# Antibody Fv replacements against a thioredoxin-like [2Fe-2S] ferredoxin

The target is a thioredoxin-like [2Fe-2S] ferredoxin from the Bacteroidota/Chlorobiota group: MSKKYELPSQVVCMCMGSKCRKYNKDYYKDLKDALKKSHLHHQVEILKTDCTGRCKFAPVVCFQPQNRWLIDFSEKEWQKNIQDLFEIKL

The starting Fv, numbered sequentially along each chain: VH: QVQLVQSGSELKKPGASVKVSCKASGYTFTRFSLNWVRQAPGQGLEWMGWIFTYDGEPTYAQGFTGRFVFSLDTSVSTAYLQISSLKAEDTAVYYCARLGPPNPGSGTSVGQLAVWGQGTTVTVSS VL: DIQMTQSPSTLSASVGDRVTITCRASQSIGSMLAWYQQKPGKAPKLLIYKASSLQSGVPSRFSGSGSGTEFTLTISSLQPDDFATYYCQQRYNLPRTFGQGTKLEIK

Predicted structure:
Amino acid sequence: MSKKYELPSQVVCMCMGSKCRKYNKDYYKDLKDALKKSHLHHQVEILKTDCTGRCKFAPVVCFQPQNRWLIDFSEKEWQKNIQDLFEIKL
Amino acid sequence: QVQLVQSGSELKKPGASVKVSCKASGYTFTRFSLNWVRQAPGQGLEWMGWIFTYDGEPTYAQGFTGRFVFSLDTSVSTAYLQISSLKAEDTAVYYCARLGPPNPGSGTSVGQLAVWGQGTTVTVSS
Amino acid sequence: DIQMTQSPSTLSASVGDRVTITCRASQSIGSMLAWYQQKPGKAPKLLIYKASSLQSGVPSRFSGSGSGTEFTLTISSLQPDDFATYYCQQRYNLPRTFGQGTKLEIK
């Protein structure tokens, strides 16, 4: 049975520039795994991006459509935003 | 089939306590949070918060951070809403609801409350 | 908090009519809007998600549109079974606020 193609309702943009990737590579893996376990991986798309020009504020992510930007954030701040937006645990 | 079945109606006096149950079936209970929604007589729906069934961590909407307690018994796939020191204004129908999808892997409604319990009427009268 | 305002509060219409119910958000919520139908004594039922996507099992006479702050639910040809109260809800931010409801009464 072929899967129906759907556009995501939400997007997480994760900077993978050299300074950001030091943090965001693990955050990406954690989020990807959590979305799959919660059956959200078709509704929430993770877009990995090149350097956004904000590397001195690493790590950098943004959430769309909310246009919520996180910079220089802690793992706890990351976890709280994911929990609040998607109602899942990392 | 995914299903949420709630406990029966309760008639209570002011000052008493009540514990509403919400038993889940047809899916892995610990994989989906459960939301609680209140509806006072003749009023609209009011979101109360949710509980993570993974570890029992609750999140309460403002106004529900006192006398309202969300809890779990994962051994019987059941969530609970306990209301202490009942007041007349607590008279309402209380719903549990889960984010979609109704079936694992059929996820078009994943971010929305697609599965609802039948509701539990709590009546508080003096 | 994001306020969700529905209009009208009550709508009277006849079987076969086209009806439109609106929901306005106090700030942009993108397309993160759902519509629910509730009949007396029953739990709410999801009709529309992502503002315009029809939930499985919902008749095609129901449709949703809008994005940002203005959203509509349309019933193209009202049936007796559509007599109910309709709620919108946003899940863009916490708290997950509902609109106050629109009661659809059949003349």
């Amino acid at each position: 049975m072929s899967k129906k193609y759907e556009l995501p309702s939400q997007v997480v943009c994760m900077c993978m520039g050299s300074k950001c990737r030091k943090y965001n590579k693990d955050y990406y893996k954690d989020l990807k795994d959590a979305l799959k376990k919660s059956h959200l991986h078709h509704q929430v798309e993770i877009l990995k991006t090149d350097c956004t020009g904000r590397c001195k504020f690493a790590p950098v992510v943004c959430f769309q459509p909310q246009n919520r930007w996180l910079i220089d954030f802690s793992e706890k701040e990351w976890q709280k935003n994911i929990q609040d937006l998607f109602e899942i645990k990392l | 089939q995914v299903q949420l079945v709630q406990s029966g109606s309760e008639l209570k006096k002011p000052g008493a306590s009540v514990k509403v149950s919400c038993k889940a079936s047809g899916y892995t209970f610990t994989r989906f949070s459960l939301n609680w929604v209140r509806q006072a007589p003749g009023q609209g729906l009011e979101w109360m918060g949710w509980i993570f069934t993974y570890d029992g961590e609750p999140t309460y909407a403002q106004g529900f951070t006192g006398r309202f307690v969300f809890s779990l018994d994962t051994s019987v796939s059941t969530a609970y809403l306990q209301i202490s020191s009942l007041k007349a204004e607590d008279t309402a129908v209380y719903y549990c609801a889960r984010l979609g999808p109704p079936n694992p892997g059929s996820g078009t409604s994943v971010g929305q409350l697609a599965v609802w319990g039948q509701g539990t009427t709590v009546t508080v009268s003096s | 908090d994001i306020q969700m305002t529905q209009s009208p509060s009550t709508l009277s219409a006849s079987v076969g009519d086209r009806v439109t119910i609106t929901c306005r958000a106090s700030q942009s919520i993108g397309s993160m809007l759902a519509w629910y139908q509730q009949k007396p004594g029953k739990a709410p039922k999801l009709l529309i998600y992502k503002a315009s996507s029809l939930q499985s099992g919902v008749p095609s006479r129901f449709s949703g549109s809008g994005s940002g702050t203005e959203f509509t639910l349309t019933i193209s040809s009202l049936q007796p079974d559509d007599f109910a109260t309709y709620y919108c809800q946003q899940r863009y931010n916490l708290p997950r606020t509902f609109g106050q409801g629109t009661k659809l009464e059949i003349k």

Every structure and binding outcome here comes from computation rather than experiment.

1. Are heavy-chain Trp50→Arg and light-chain Tyr92→Gln together predicted to enhance affinity, reduce it or leave it unchanged? Reduce it, so the starting design remains the current lead. Trp50 rests against target Glu87, and Tyr92 against target Pro65 and Gln66. Losing both rings may cost packing, but the mutant cannot be placed reliably on the target.

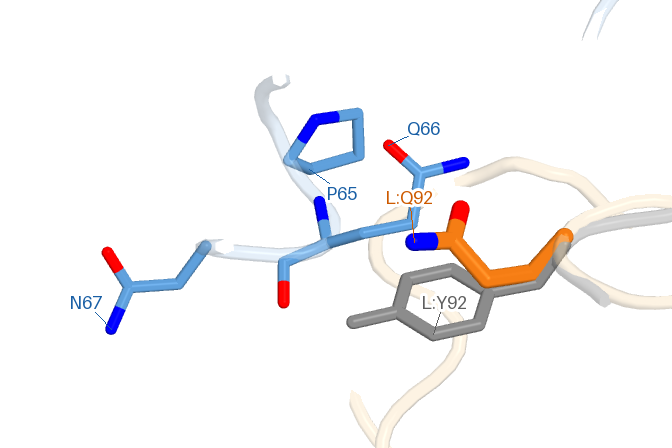
Light-chain Tyr92→Gln is overlaid on the earlier pose, with the old side chain gray, the new one orange, and target Pro65, Gln66 and Asn67 blue. Each close-up shows one of several predicted models, with close polar atoms joined by dashes; the description keeps to bonds found in a majority of the models.

2. Heavy-chain Asn35→Phe with Phe52→Tyr: predicted gain, loss or wash? Loss. Asn35 hydrogen-bonds to target Glu87, while Phe52 lies against target Gln83 and Glu87 through Lys89. The new contacts are uncertain, but a phenylalanine side chain cannot supply that hydrogen bond.

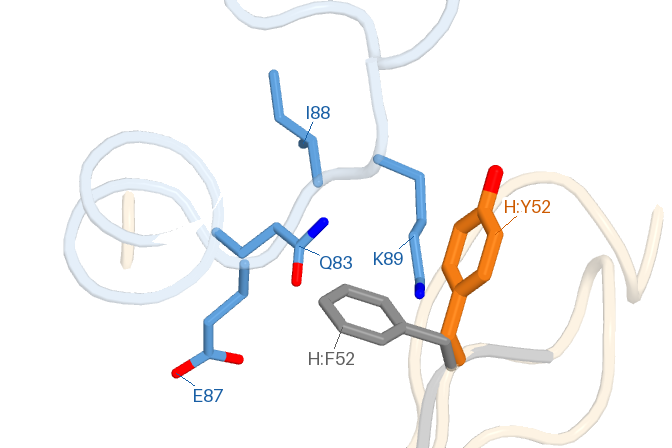
Heavy-chain Phe52→Tyr is overlaid on the earlier pose near target Gln83, Glu87, Ile88 and Lys89.

3. Does heavy-chain Glu57→Asp with light-chain Lys50→Gln and Leu94→Tyr raise, lower or preserve predicted binding? Lowers it. In the current lead, Glu57 pairs with target Lys89, Lys50 hydrogen-bonds to the target's Leu7 backbone, and Leu94 touches target Asp84. The shorter acid may reach less well, though no dependable structure confirms this.

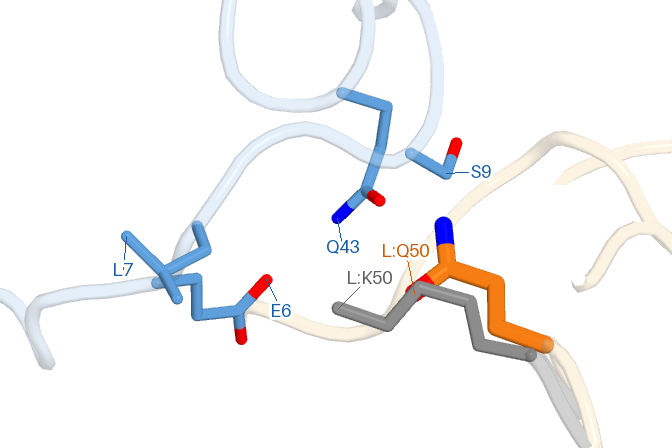
Light-chain Lys50→Gln is overlaid on the earlier pose near target Glu6, Leu7 and Ser9.

4. Do heavy-chain Arg31→Leu and Gly107→His with light-chain Arg96→Glu hurt or help modelled binding? They hurt. Arg31 only grazes the target, Gly107's backbone bonds to target Gln43, and Arg96 forms a salt bridge with target Glu87. The new arrangement is unresolved, but reversing that charge plausibly repels Glu87.

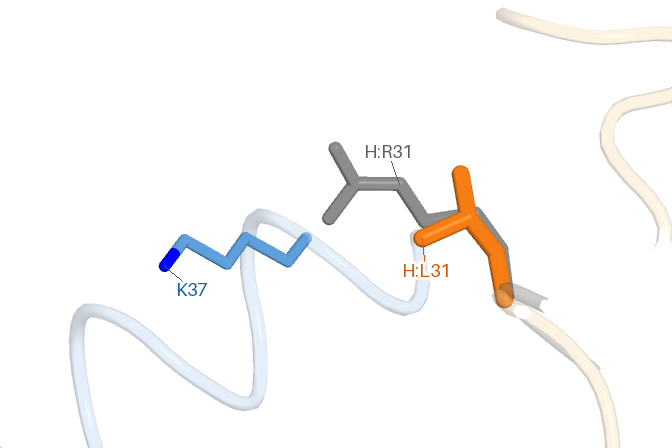
Heavy-chain Arg31→Leu is overlaid on the earlier pose near target Lys37.

5. Is heavy-chain Arg31→His with light-chain Gly30→Asp and Arg91→Leu predicted to be affinity-enhancing, affinity-reducing or neutral? Affinity-reducing. Arg31 and Gly30 make little contact, whereas Arg91 forms another salt bridge with target Glu87. Leucine cannot replace that charge, a possible cause, although the mutant's placement is uncertain.

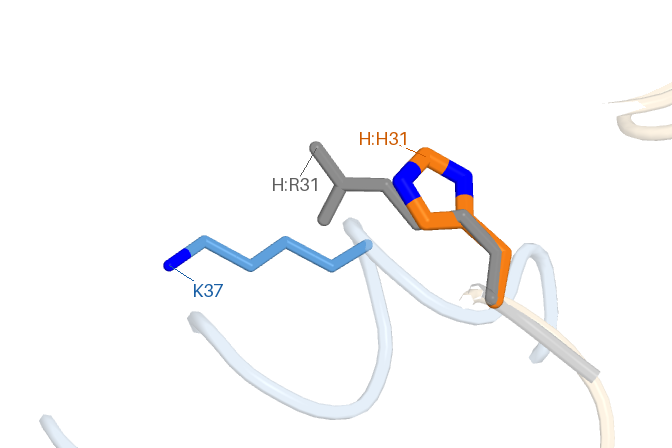
Heavy-chain Arg31→His is overlaid on the earlier pose near target Lys37.

6. Heavy-chain Phe52→Trp with light-chain Gly30→Asp: computed gain, loss or wash? Loss. Phe52 fits against the target around Ile88, and Gly30 has no lasting partner. With no trustworthy pose, crowding by tryptophan and lost glycine flexibility both remain possible.

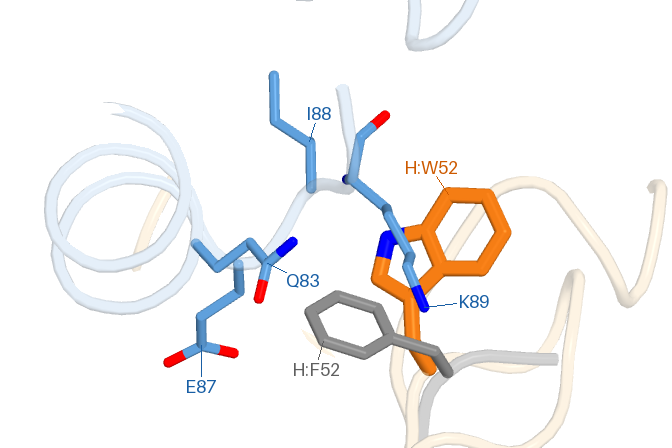
Heavy-chain Phe52→Trp appears with target Gln83, Glu87, Ile88 and Lys89.

7. Do heavy-chain Trp50→Tyr and Thr108→Asn with light-chain Arg91→His raise, lower or preserve expected binding? They lower it. Thr108 touches target Glu6, while Trp50 and Arg91 both meet target Glu87. Histidine, shorter and mostly neutral, is probably a poor substitute for arginine, though the new contacts are unknown.

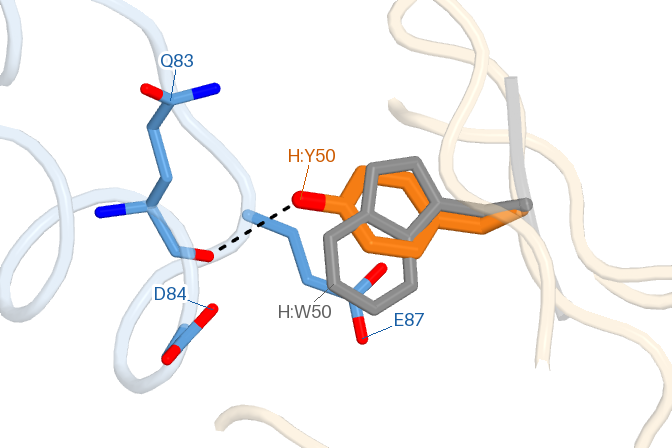
Heavy-chain Trp50→Tyr appears with target Gln83, Asp84 and Glu87.

8. Does light-chain Gly30→Ala with Leu94→Met hurt or help predicted binding? Hurts. Only Leu94 has a steady partner, target Asp84. The mutant has no reliable pose, and the contacts do not explain why such mild replacements fare worse.

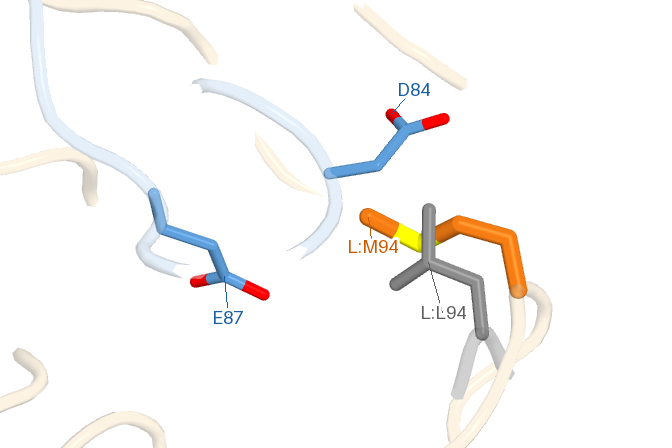
Light-chain Leu94→Met appears with target Asp84 and Glu87.

9. Is heavy-chain Trp50→Tyr with light-chain Asn93→Glu and Leu94→Tyr expected to enhance affinity, reduce it or neither? Reduce it. Asn93 hydrogen-bonds to target Arg68, which glutamate might suit. Altered packing against target Glu87 and Asp84 could outweigh any benefit, but the geometry is unsettled.

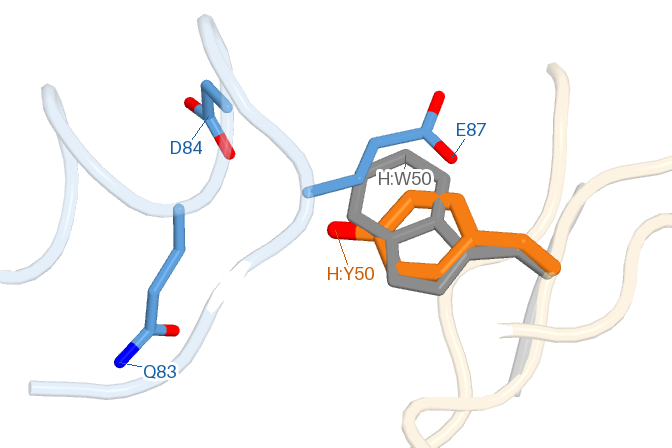
Heavy-chain Trp50→Tyr is overlaid on the earlier pose near target Gln83, Asp84 and Glu87.

10. Heavy-chain Gly105→Arg with light-chain Gly30→Arg: predicted gain, loss or wash? Loss. Gly105 merely brushes target His39 and Gly30 has no stable contact, so broken contacts explain little. Bulky, charged residues may disturb the loops, though no clear pose emerges.

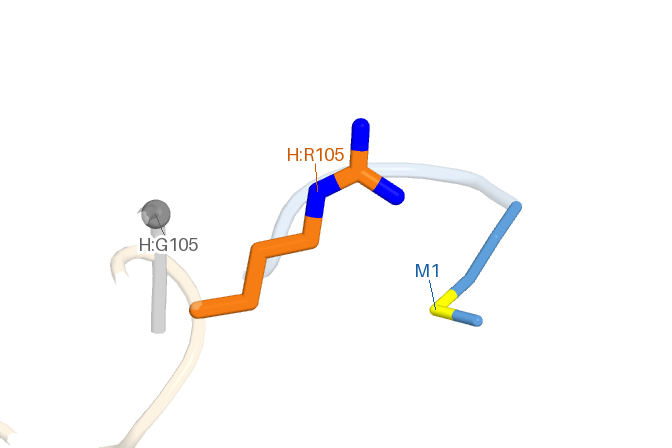
Heavy-chain Gly105→Arg is overlaid on the earlier pose near target Met1.

11. Does light-chain Tyr92→Gln with Leu94→Gly raise, lower or preserve modelled binding? Lowers it. These CDR-L3 residues cover target Pro65, Gln66 and Asp84. Removing a ring and a branched side chain probably thins the packing, although the resulting fit is uncertain.

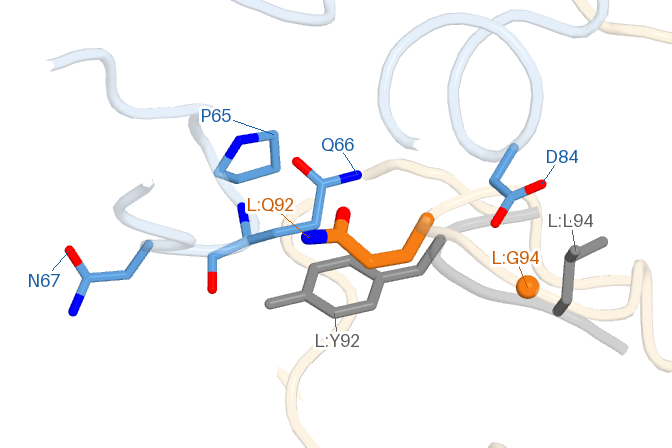
Light-chain Tyr92→Gln and Leu94→Gly are overlaid on the earlier pose near target Pro65, Gln66 and Asp84.

12. Do heavy-chain Gly105→Pro and Gly107→Leu with light-chain Lys50→Asn hurt or help computed binding? They hurt. The CDR-H3 glycines lie by target His39 and Gln43, and Lys50 reaches the target's Leu7 backbone. A stiffer loop or a shorter reach could be responsible, and no firm structure separates the two.

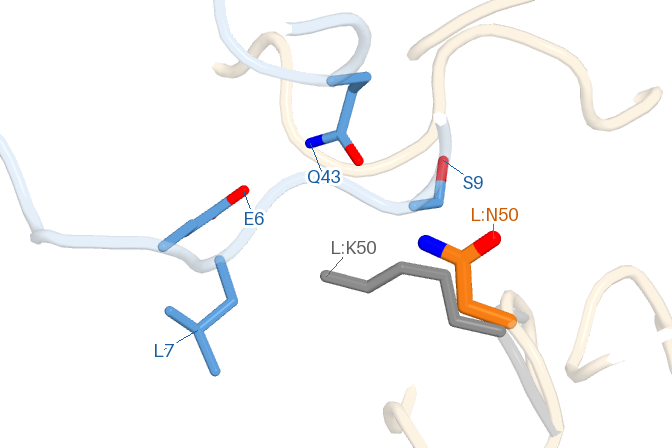
Light-chain Lys50→Asn is overlaid on the earlier pose near target Glu6, Leu7 and Ser9.

13. Is heavy-chain Phe52→Tyr with Val110→Arg predicted to be affinity-enhancing, affinity-reducing or neutral? Affinity-reducing, so the starting design is still the current lead. Val110 nestles against target Leu40 and Gln43, where a long, charged side chain may fit badly. The pose is doubtful, and the added hydroxyl at position 52 could also matter.

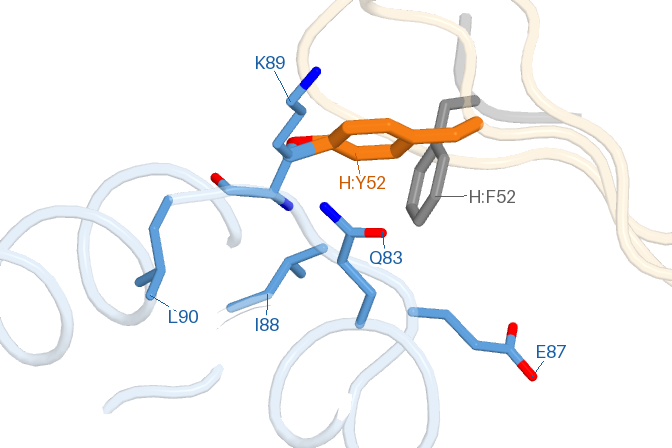
Heavy-chain Phe52→Tyr appears with target Gln83 and Glu87 through Leu90.

14. Heavy-chain Tyr54→Glu and Val110→Pro with light-chain Tyr92→Phe: predicted gain, loss or wash? A large gain, and this mutant becomes the current lead. Tyr54 has no steady partner, whereas Glu54 grazes target Lys89, whose charge may attract it. Pro110 keeps the contact with target Gln43 but not Leu40. Phe92 still covers target Pro65 and Gln66 and keeps its own backbone hydrogen bond, losing the one to Gln66's backbone. Elsewhere, heavy-chain Pro101 now meets target His39, and light-chain Lys50 forms a salt bridge with target Glu6. Proline may reshape CDR-H3, but no single replacement can take the credit.

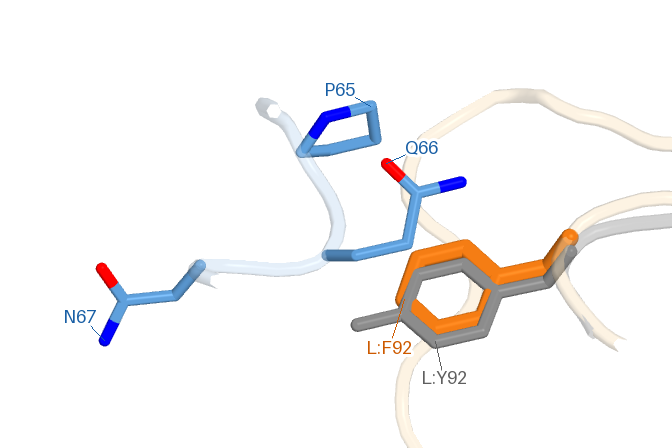
Light-chain Tyr92→Phe appears with target Pro65, Gln66 and Asn67.

15. Does light-chain Met32→Phe with Phe92→Tyr raise, lower or preserve predicted binding? Lowers it sharply, and neither replacement is kept. Phe32 touches target Gln10 and Pro65 as methionine does, but position 92 loses Pro65 and its backbone hydrogen bond to target Gln66. Tyrosine makes both contacts in the starting design, so crowding by the new ring at position 32 may contribute.

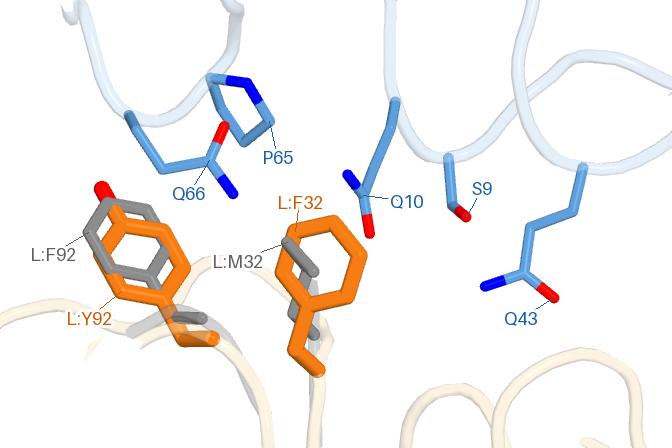
Light-chain Met32→Phe and Phe92→Tyr appear with target Gln10, Pro65 and Gln66.

16. Does heavy-chain Arg31→Asp with light-chain Met32→Leu hurt or help modelled binding? Helps, and both join the current lead. Arg31 only skims target Ser38, whereas Asp31 forms a salt bridge with target Lys37. Leu32 preserves the packing against target Gln10 and Pro65 without a ring's bulk. Either could account for the gain, which comes despite heavy-chain Asp55 losing its packing against target Lys89.

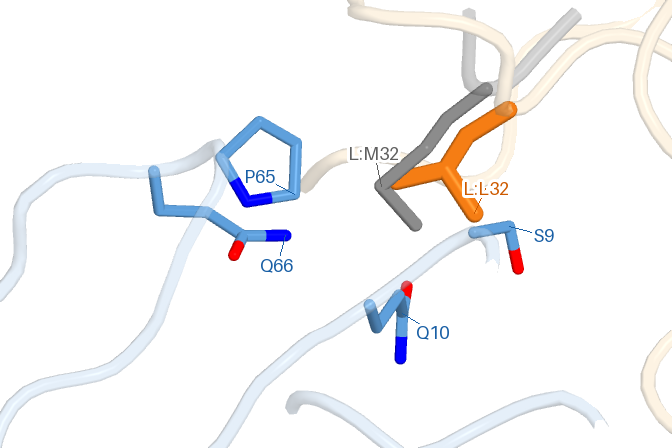
Light-chain Met32→Leu appears with target Ser9, Gln10, Pro65 and Gln66.

17. Is heavy-chain Asp31→Asn with Phe32→Pro predicted to be affinity-enhancing, affinity-reducing or neutral? Affinity-enhancing, making this the current lead. Asn31 gives up the salt bridge with target Lys37, and Pro32 loses a faint contact with target His39. However, heavy-chain Pro102 takes over from Pro101 against His39, heavy-chain Asp55 again lies against target Lys89, and light-chain Arg96 gains a hydrogen bond to the target's Leu85 backbone. The benefit therefore seems indirect, perhaps through a reshaped CDR-H1.

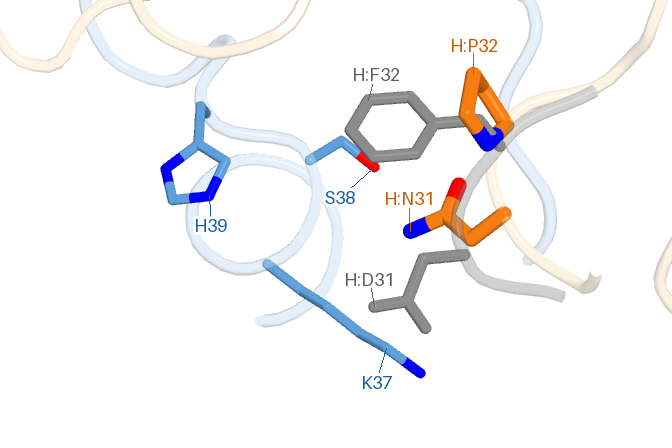
Heavy-chain Asp31→Asn and Phe32→Pro appear with target Lys37, Ser38 and His39.

Mutant 17 is the best design overall and is predicted to bind far better than the start. It carries heavy-chain Asn31, Pro32, Glu54 and Pro110 with light-chain Leu32 and Phe92: VH: QVQLVQSGSELKKPGASVKVSCKASGYTFTNPSLNWVRQAPGQGLEWMGWIFTEDGEPTYAQGFTGRFVFSLDTSVSTAYLQISSLKAEDTAVYYCARLGPPNPGSGTSPGQLAVWGQGTTVTVSS VL: DIQMTQSPSTLSASVGDRVTITCRASQSIGSLLAWYQQKPGKAPKLLIYKASSLQSGVPSRFSGSGSGTEFTLTISSLQPDDFATYYCQQRFNLPRTFGQGTKLEIK

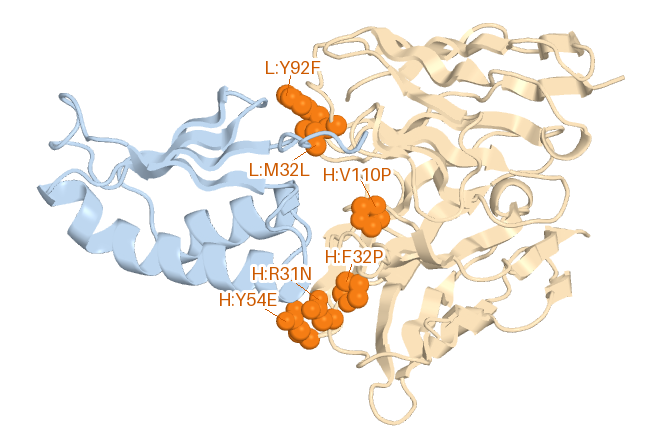
The final complex shows the target in pale blue, the binder in pale orange, and side chains that differ from the start as orange spheres.

The predictions favor a binder that surrounds target Glu87 with hydrogen bonds from heavy-chain Ser33 and Asn35, packing from heavy-chain Trp50, Phe52 and Leu99, and positive charge from light-chain Arg91. Nearby, light-chain Leu94 covers target Asp84 and Arg96 holds the target backbone. Target Lys89 suits acids at heavy-chain 54, 55 and 57, target Glu6 suits light-chain Lys50, and the patch around target Pro65 suits nonpolar light-chain Leu32 and Phe92. Prolines at heavy-chain 32 and 110 accompany gains, possibly by shaping the loops.

They disfavor combinations that disturb Glu87's partners, replace light-chain Leu94 or the loop glycines tested, or pair light-chain Phe32 with Tyr92. Because every mutant carries several replacements, each preference at a single position remains an inference.